The target is an HTH domain-containing protein from Pseudomonadaceae.

Target sequence: MAVESKPQFPRGDVRRLLRLALAMAELERPTLNALAAETGHHKQTILDDVPRLREQLGVQVEKEGAEYRLVDWGPVIKKAGIKKLLQGQLS

Starting nanobody, numbered sequentially along the chain: QVQLVESGGGLVQAGGSLRLSCAASGRTRSIAAMGWFRQAPGKEREFVAAIKRIFGTKYYADSVKGRFTISRDNAKNTVYLQMNSLKPEDTAVYYCAAFTTLTNLDSASYVSYWGQGTQVTVSS

Co-folded model of the target and the binder:
Amino acid sequence: MAVESKPQFPRGDVRRLLRLALAMAELERPTLNALAAETGHHKQTILDDVPRLREQLGVQVEKEGAEYRLVDWGPVIKKAGIKKLLQGQLS
Amino acid sequence: QVQLVESGGGLVQAGGSLRLSCAASGRTRSIAAMGWFRQAPGKEREFVAAIKRIFGTKYYADSVKGRFTISRDNAKNTVYLQMNSLKPEDTAVYYCAAFTTLTNLDSASYVSYWGQGTQVTVSS
Repeated sequence: MAVESKPQFPRGDVRRLLRLALAMAELERPTLNALAAETGHHKQTILDDVPRLREQLGVQVEKEGAEYRLVDWGPVIKKAGIKKLLQGQLS
Repeated sequence: QVQLVESGGGLVQAGGSLRLSCAASGRTRSIAAMGWFRQAPGKEREFVAAIKRIFGTKYYADSVKGRFTISRDNAKNTVYLQMNSLKPEDTAVYYCAAFTTLTNLDSASYVSYWGQGTQVTVSS
């Protein structure tokens, strides 16, 4: 099976946070396992990035049981723009 | 749940092209990936291609890589399989598949929903 995977973003790249946020918003059940499978990020990286979403981007995430739910995109980030960026429509 | 409807199959000469479509409806937010399997007479159902819903990562069987392209229409919950340079050995019923998890996208046993199938026949 040939895989056309997207490359990992370097440490500190804001696109890593945006990929995580979009996955949280789009997954039906955004558990840590599902987020790792979807993004390709290690679980510890995801756990470290959750508070960064709020602190750096104003994106509000709440843990509800086993799920990390994106509850508010905040005043700066637009979901539609992130989809265009991360799904190739802006580059 | 989820319903999958395939279209686009048919008869084509070797070297020709066909484009398959699969429209998903129902609880489509539960779909993590969609793809295609095929089954030739007397053979087991085999993986052809898959695409993840959110980021569009694509997977292909070695036998179709370079000839087939999977794609997804973001607005229509529809995946496509563009089949170029078709060979008689591509003759099969092609089934749309939807996965609710990403554990193993090349295994039929992990498919959560199947379409009805569409026949592709490639004549020499």

All structures and effects described here come from computation, not from experiment.

The first design carried Leu102→Thr/Leu105→Val/Asp106→Tyr in CDR3, and its predicted affinity was essentially unchanged. Position 102 traded packing against the target's Ala37 and Glu38 for a hydrogen bond to Glu38. Position 106 moved from the target's Met1 to Val3, while 105 had no stable contact either way. The starting nanobody remained the working design.

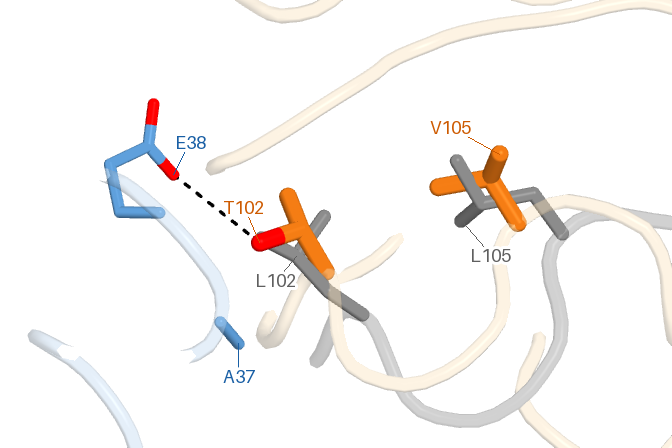
Leu102→Thr/Leu105→Val near the target's Ala37 and Glu38, with old side chains in gray, new ones in orange and target residues in blue. In every panel, a dashed line is a polar contact in that particular model; the discussion ignores those that don't recur across predictions.

Ala32→Ile/Lys52→Arg/Leu102→Phe gave a better predicted binder. In CDR2, Lys52 had hydrogen-bonded to the backbone of the target's Ala37, whereas Arg52 formed a salt bridge with Glu38. The larger Phe102 kept leucine's contacts and also reached the target's Leu27 and Ala34, and Ile32 in CDR1 grazed Leu27 and Glu38. Charge pairing and fuller packing may both have helped, though their effects cannot be separated. This became the working design.

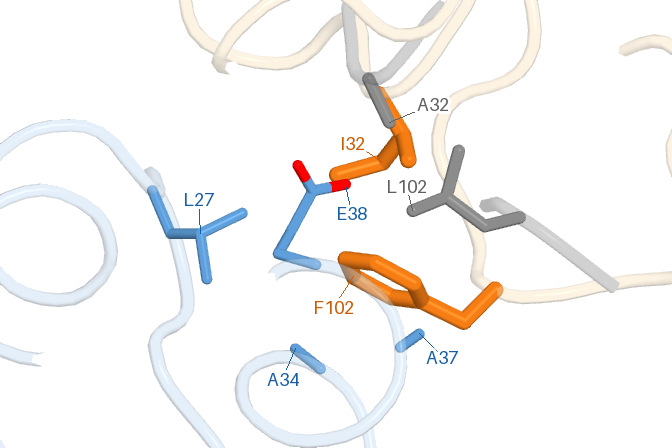
Leu102→Phe and Ala32→Ile beside the target's Leu27, Ala34, Ala37 and Glu38.

With Arg29→His in CDR1, predicted affinity was lower. The arginine had hydrogen-bonded to the target's backbone at Ala25, Glu26 and Leu27, where a helix ends. Histidine held no lasting contact, probably because it is too short to reach those carbonyls. The binder's Phe102 also lost its packing on the target's Glu38.

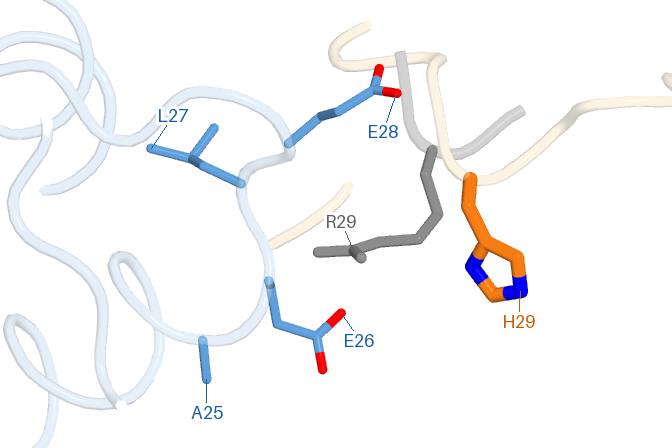
Arg29→His with target residues Ala25 to Glu28.

Arg29→Leu/Tyr59→Arg was predicted to bind more weakly and could not be placed reliably on the target. Leucine cannot donate the side-chain hydrogen bonds that Arg29 made. In CDR2, a charge replaced the ring that had rested on the target's nonpolar Met1 and Val3. Either change could have been responsible.

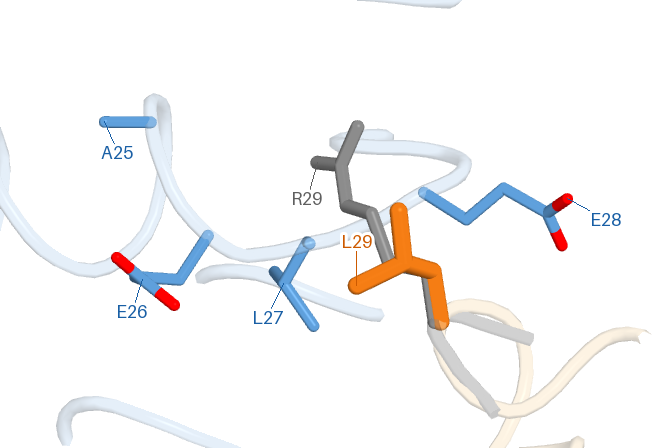
Arg29→Leu beside the target's Ala25, Glu26, Leu27 and Glu28.

Arg29→Met/Phe55→Arg/Asp106→Val made a far poorer predicted binder, with no dependable binding position. Phe55 in CDR2 had nestled among the target's Arg19, Leu22, Ala23, Glu38 and Leu86, and an arginine would bring positive charge toward both Arg19 and the nonpolar side chains. The design also gave up the hydrogen bonds of the binder's Arg29 and altered the residue touching the target's Met1.

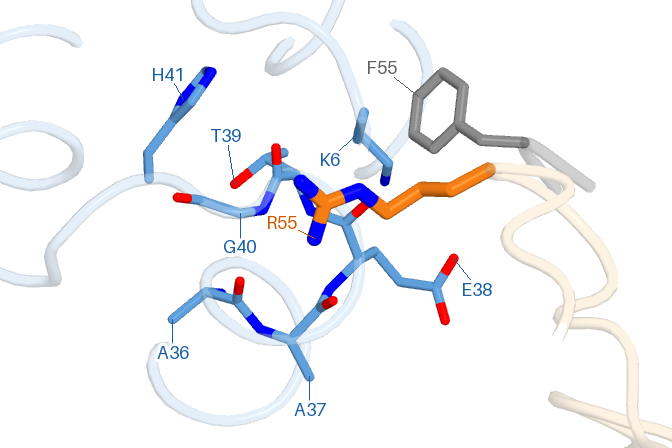
Phe55→Arg overlaid on the working design's pose, near the target's Lys6 and Ala36 to His41.

For Arg27→Gly/Arg52→Ser, predicted affinity was much lower, and the modelled complex was uncertain. Both arginines had formed salt bridges, Arg27 in CDR1 with the target's Glu28 and Arg52 with its Glu38. Small, uncharged residues can replace neither the reach nor the charge, which plausibly explains the drop.

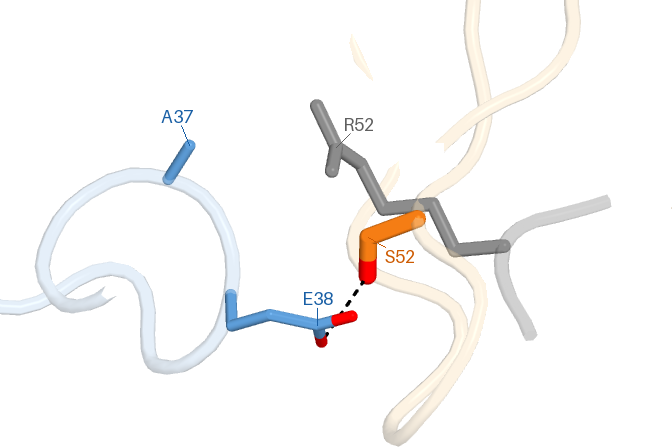
Arg52→Ser next to the target's Ala37 and Glu38.

The design with Arg29→Lys/Arg53→Tyr/Asp106→Ser was predicted to bind far more weakly and found no convincing pose. Arg53 in CDR2 had held the target's Glu26 through a salt bridge and a backbone hydrogen bond, and tyrosine lacks the charge for that bridge. Lysine at 29 kept the charge but not arginine's broad hydrogen-bonding group. The share owed to each, or to Ser106, is unknown.

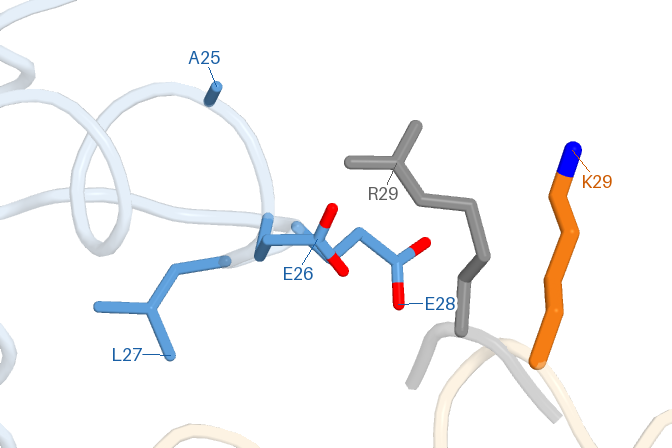
Arg29→Lys alongside target residues Ala25 to Glu28.

Arg52→Lys/Phe102→Leu lowered predicted affinity sharply, leaving no reliable pose. These reversions removed the arginine that paired with the target's Glu38 and the ring that reached its Leu27 and Ala34, suggesting that at least one mattered. Still, the design differed from the starting nanobody only by Ile32, and the contacts do not explain so steep a fall.

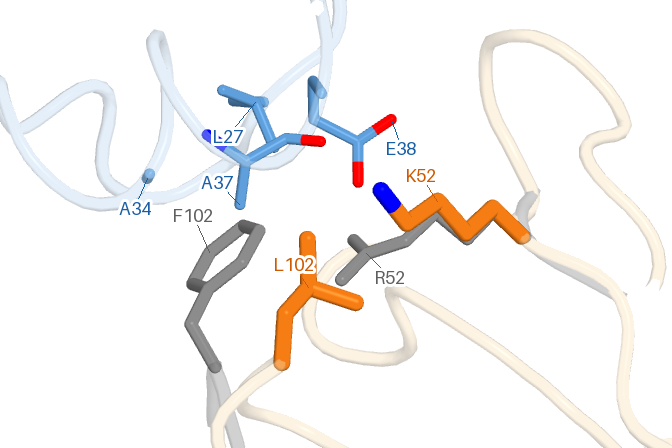
Phe102→Leu and Arg52→Lys superimposed on the working design's pose, with the target's Leu27, Ala34, Ala37 and Glu38.

Arg52→Asn/Arg53→Tyr/Phe102→Trp was a much poorer predicted binder, and its placement was unresolved. It removed the positive partners of both Glu38 and Glu26 on the target. Tryptophan may also have been too bulky for the surface Phe102 covered, but the lost charges could account for the result without it.

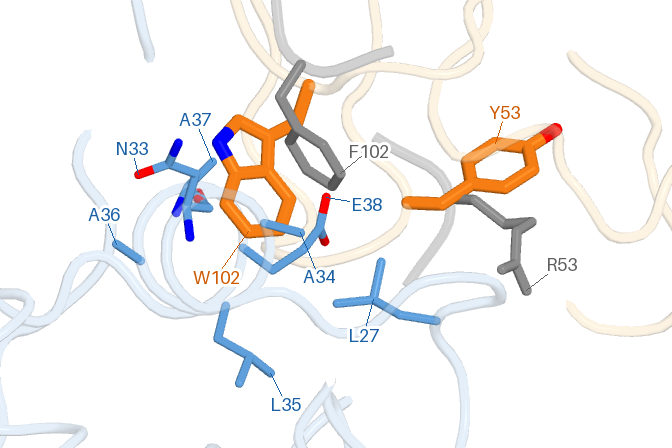
Phe102→Trp and Arg53→Tyr laid onto the working design's pose, by the target's Leu27 and Asn33 to Glu38.

Predicted affinity was far lower with Arg29→Ile/Ile54→Met/Phe55→Arg, which gave no trustworthy complex. Ile54 in CDR2 had packed against the target's Glu26, Leu27 and Glu38, with a backbone hydrogen bond to Gln87. Methionine might preserve some of that, but the neighboring aromatic ring and the hydrogen-bonding group at 29 were lost at the same time.

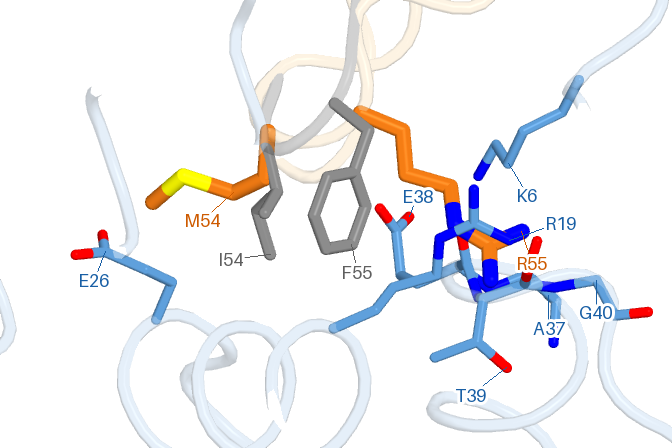
Phe55→Arg and Ile54→Met placed on the working design's pose, with target residues including Arg19, Glu26 and Glu38.

Phe55→Gly alone was predicted to bind much more weakly, with no well-defined pose. Glycine leaves nothing to fill the space among the target's Arg19, Leu22, Ala23, Glu38 and Leu86, and it can make a loop more flexible. Together with the arginine variants, this suggests that the site needs a large, nonpolar side chain.

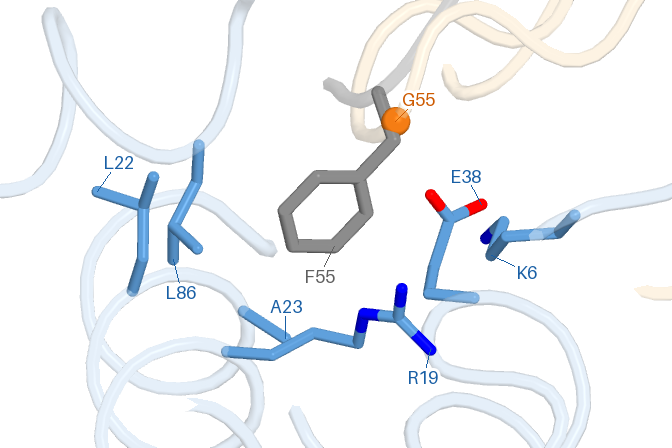
Phe55→Gly overlaid on the working design's pose, amid the target's Arg19, Leu22, Ala23, Glu38 and Leu86.

Tyr59→Phe raised predicted affinity. Without its hydroxyl, the ring lay against the target's Ala2 and Val3 instead of Met1 and Val3, and a fully nonpolar side chain may suit this stretch better. Elsewhere, the binder's Arg29 gained packing on the target's Glu28, while Phe102 lost contact with Glu38. The mutation joined the working design.

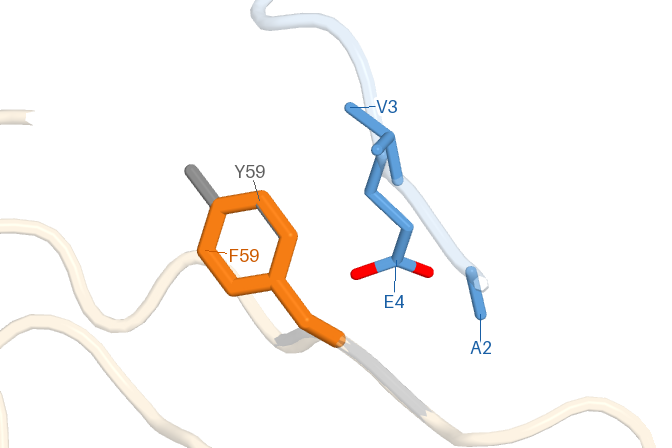
Tyr59→Phe by the target's Ala2, Val3 and Glu4, with the previous binder laid onto the new pose.

Ile32→Lys/Lys58→Thr produced a far poorer predicted binder that could not be positioned with confidence. Ile32 had only brushed the target's Leu27 and Glu38, and Lys58 in CDR2 had no persistent contact in the working design. Direct contacts therefore explain little, although a buried charge at 32 might have disturbed the binding loops.

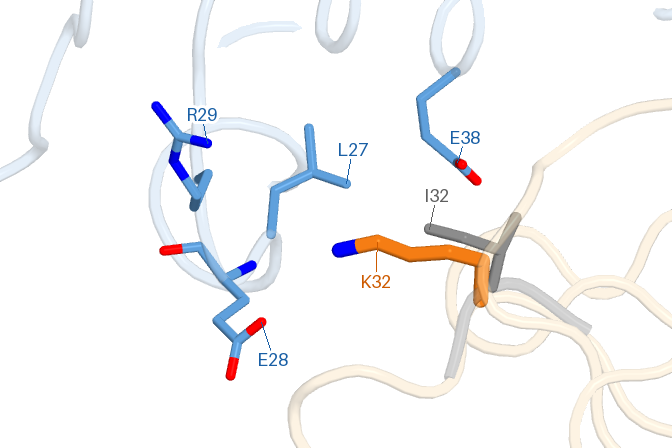
Ile32→Lys on the working design's pose, near the target's Leu27, Glu28, Arg29 and Glu38.

With Arg52→Tyr, predicted affinity fell steeply and no dependable pose emerged. This single mutation removed the salt bridge to the target's Glu38 and put a rigid, neutral ring in its place. Since the design restoring lysine had also fared poorly, arginine's shape may matter along with its charge.

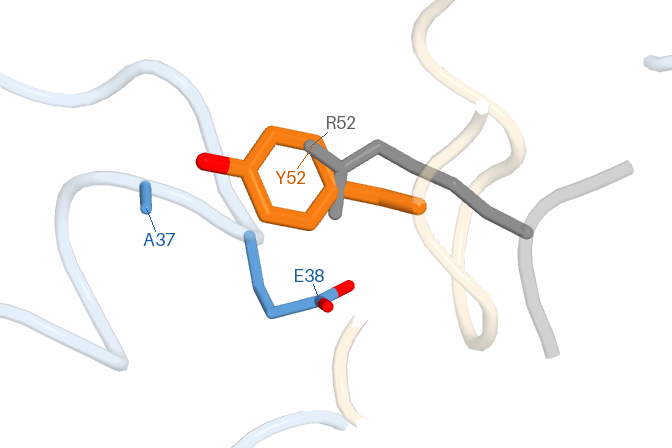
Arg52→Tyr beside the target's Ala37 and Glu38.

Arg27→Ser/Ile54→Val/Phe102→Met was predicted to bind far more weakly, and its orientation on the target was unclear. Serine could not keep the salt bridge to the target's Glu28. Valine shortened the side chain lying against Glu26, Leu27 and Glu38, and methionine replaced the flat ring over Leu27, Ala34 and Ala37. These losses may have added up.

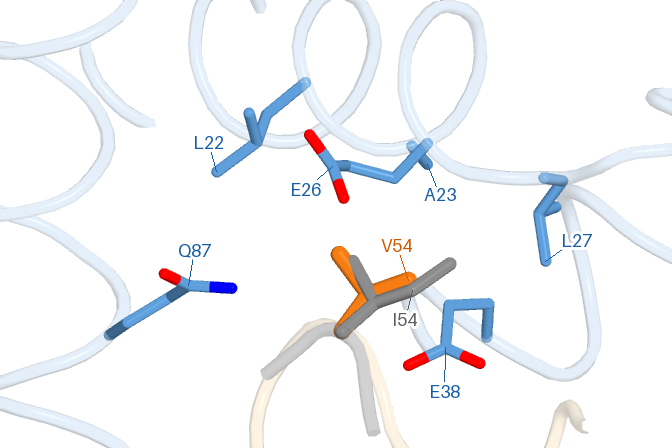
Ile54→Val among the target's Leu22, Ala23, Glu26, Leu27, Glu38 and Gln87.

Thr28→Ile/Thr103→Asp was a better predicted binder. Neither threonine had made a stable contact, nor did Ile28 in CDR1, while Asp103 in CDR3 came into glancing contact with the target's Lys6. The opposite charges may have helped, or the effect may have been indirect: Ile54 gained packing on the target's Leu22 and Phe102 regained Glu38, though Phe55 lost Ala23. Both mutations were carried into the working design.

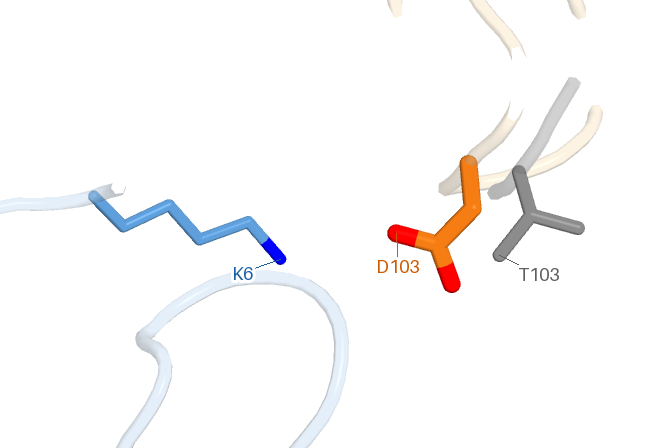
Thr103→Asp near the target's Lys6.

Arg29→His, made in this new background, gave lower predicted affinity. The arginine had hydrogen-bonded to the backbone of the target's Ala25 and Leu27 and packed on Glu28, despite lying near the like-charged Arg69. Histidine only skimmed Glu26 and Glu28. Phe55 recovered its contact with the target's Ala23, but that apparently did not offset the missing hydrogen bonds.

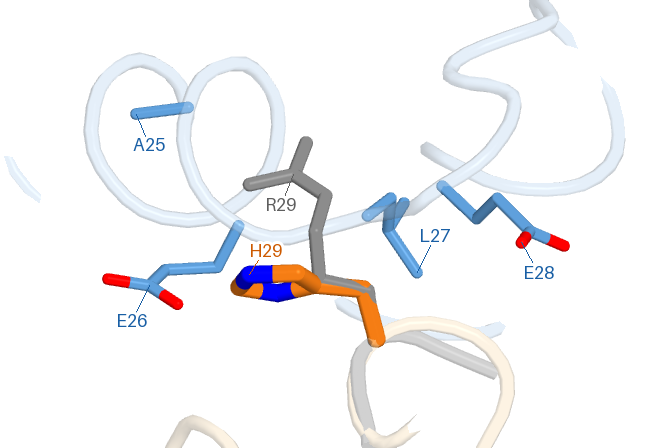
Arg29→His next to the target's Ala25, Glu26, Leu27 and Glu28.

Ser30→Tyr/Phe102→Met was predicted to bind much more weakly, without a reliable pose. Ser30 in CDR1 had sat just within reach of the target's Glu28, so tyrosine may have crowded that edge. Flexible methionine may also have covered the target's Leu27, Ala34, Ala37 and Glu38 less well than phenylalanine.

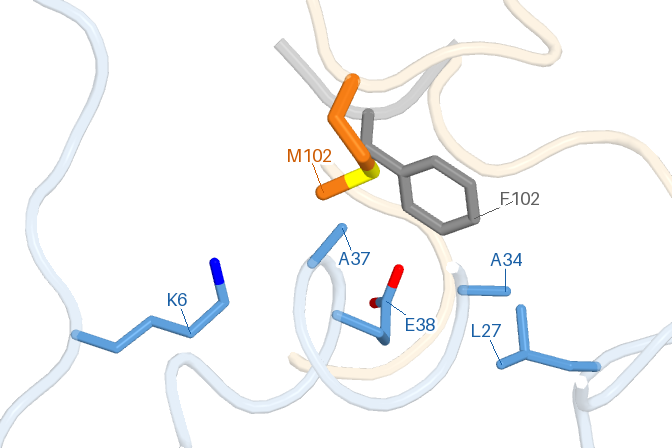
Phe102→Met with the target's Lys6, Leu27, Ala34, Ala37 and Glu38.

The best design overall combined Thr28→Ile/Ala32→Ile/Lys52→Arg/Tyr59→Phe/Leu102→Phe/Thr103→Asp. It was a far better predicted binder than the starting nanobody, although its modelled interface was only moderately certain.

Its sequence: QVQLVESGGGLVQAGGSLRLSCAASGRIRSIIAMGWFRQAPGKEREFVAAIRRIFGTKFYADSVKGRFTISRDNAKNTVYLQMNSLKPEDTAVYYCAAFTTFDNLDSASYVSYWGQGTQVTVSS

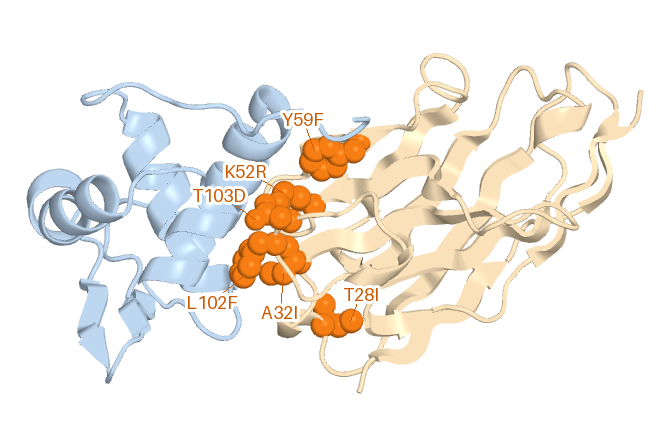
The whole final complex, with the target in pale blue, the binder in pale orange and side chains that differ from the start as orange spheres.

Against this target, the predictions favor a hydrophobic center bordered by arginines. On the binder, Phe55 fills the patch around the target's Leu22 and Leu86, Ile54 packs beside it, and Phe102 covers Leu27, Ala34 and Ala37. Phenylalanine is also preferred to tyrosine at 59, against the target's N-terminal stretch around Val3. The binder's Arg27, Arg52 and Arg53 pair with the target's Glu28, Glu38 and Glu26, respectively, while its Arg29 donates hydrogen bonds to the target's backbone at Ala25 and Leu27.

Single mutations give the clearest support for arginine at 29 and 52 and phenylalanine at 55 and 59. The other preferences, including Ile28, Ile32 and Asp103, rest on combined changes. The predictions argue against shortening or neutralizing the interface arginines, assuming that lysine can stand in for them, and replacing the central hydrophobic side chains with small or charged ones.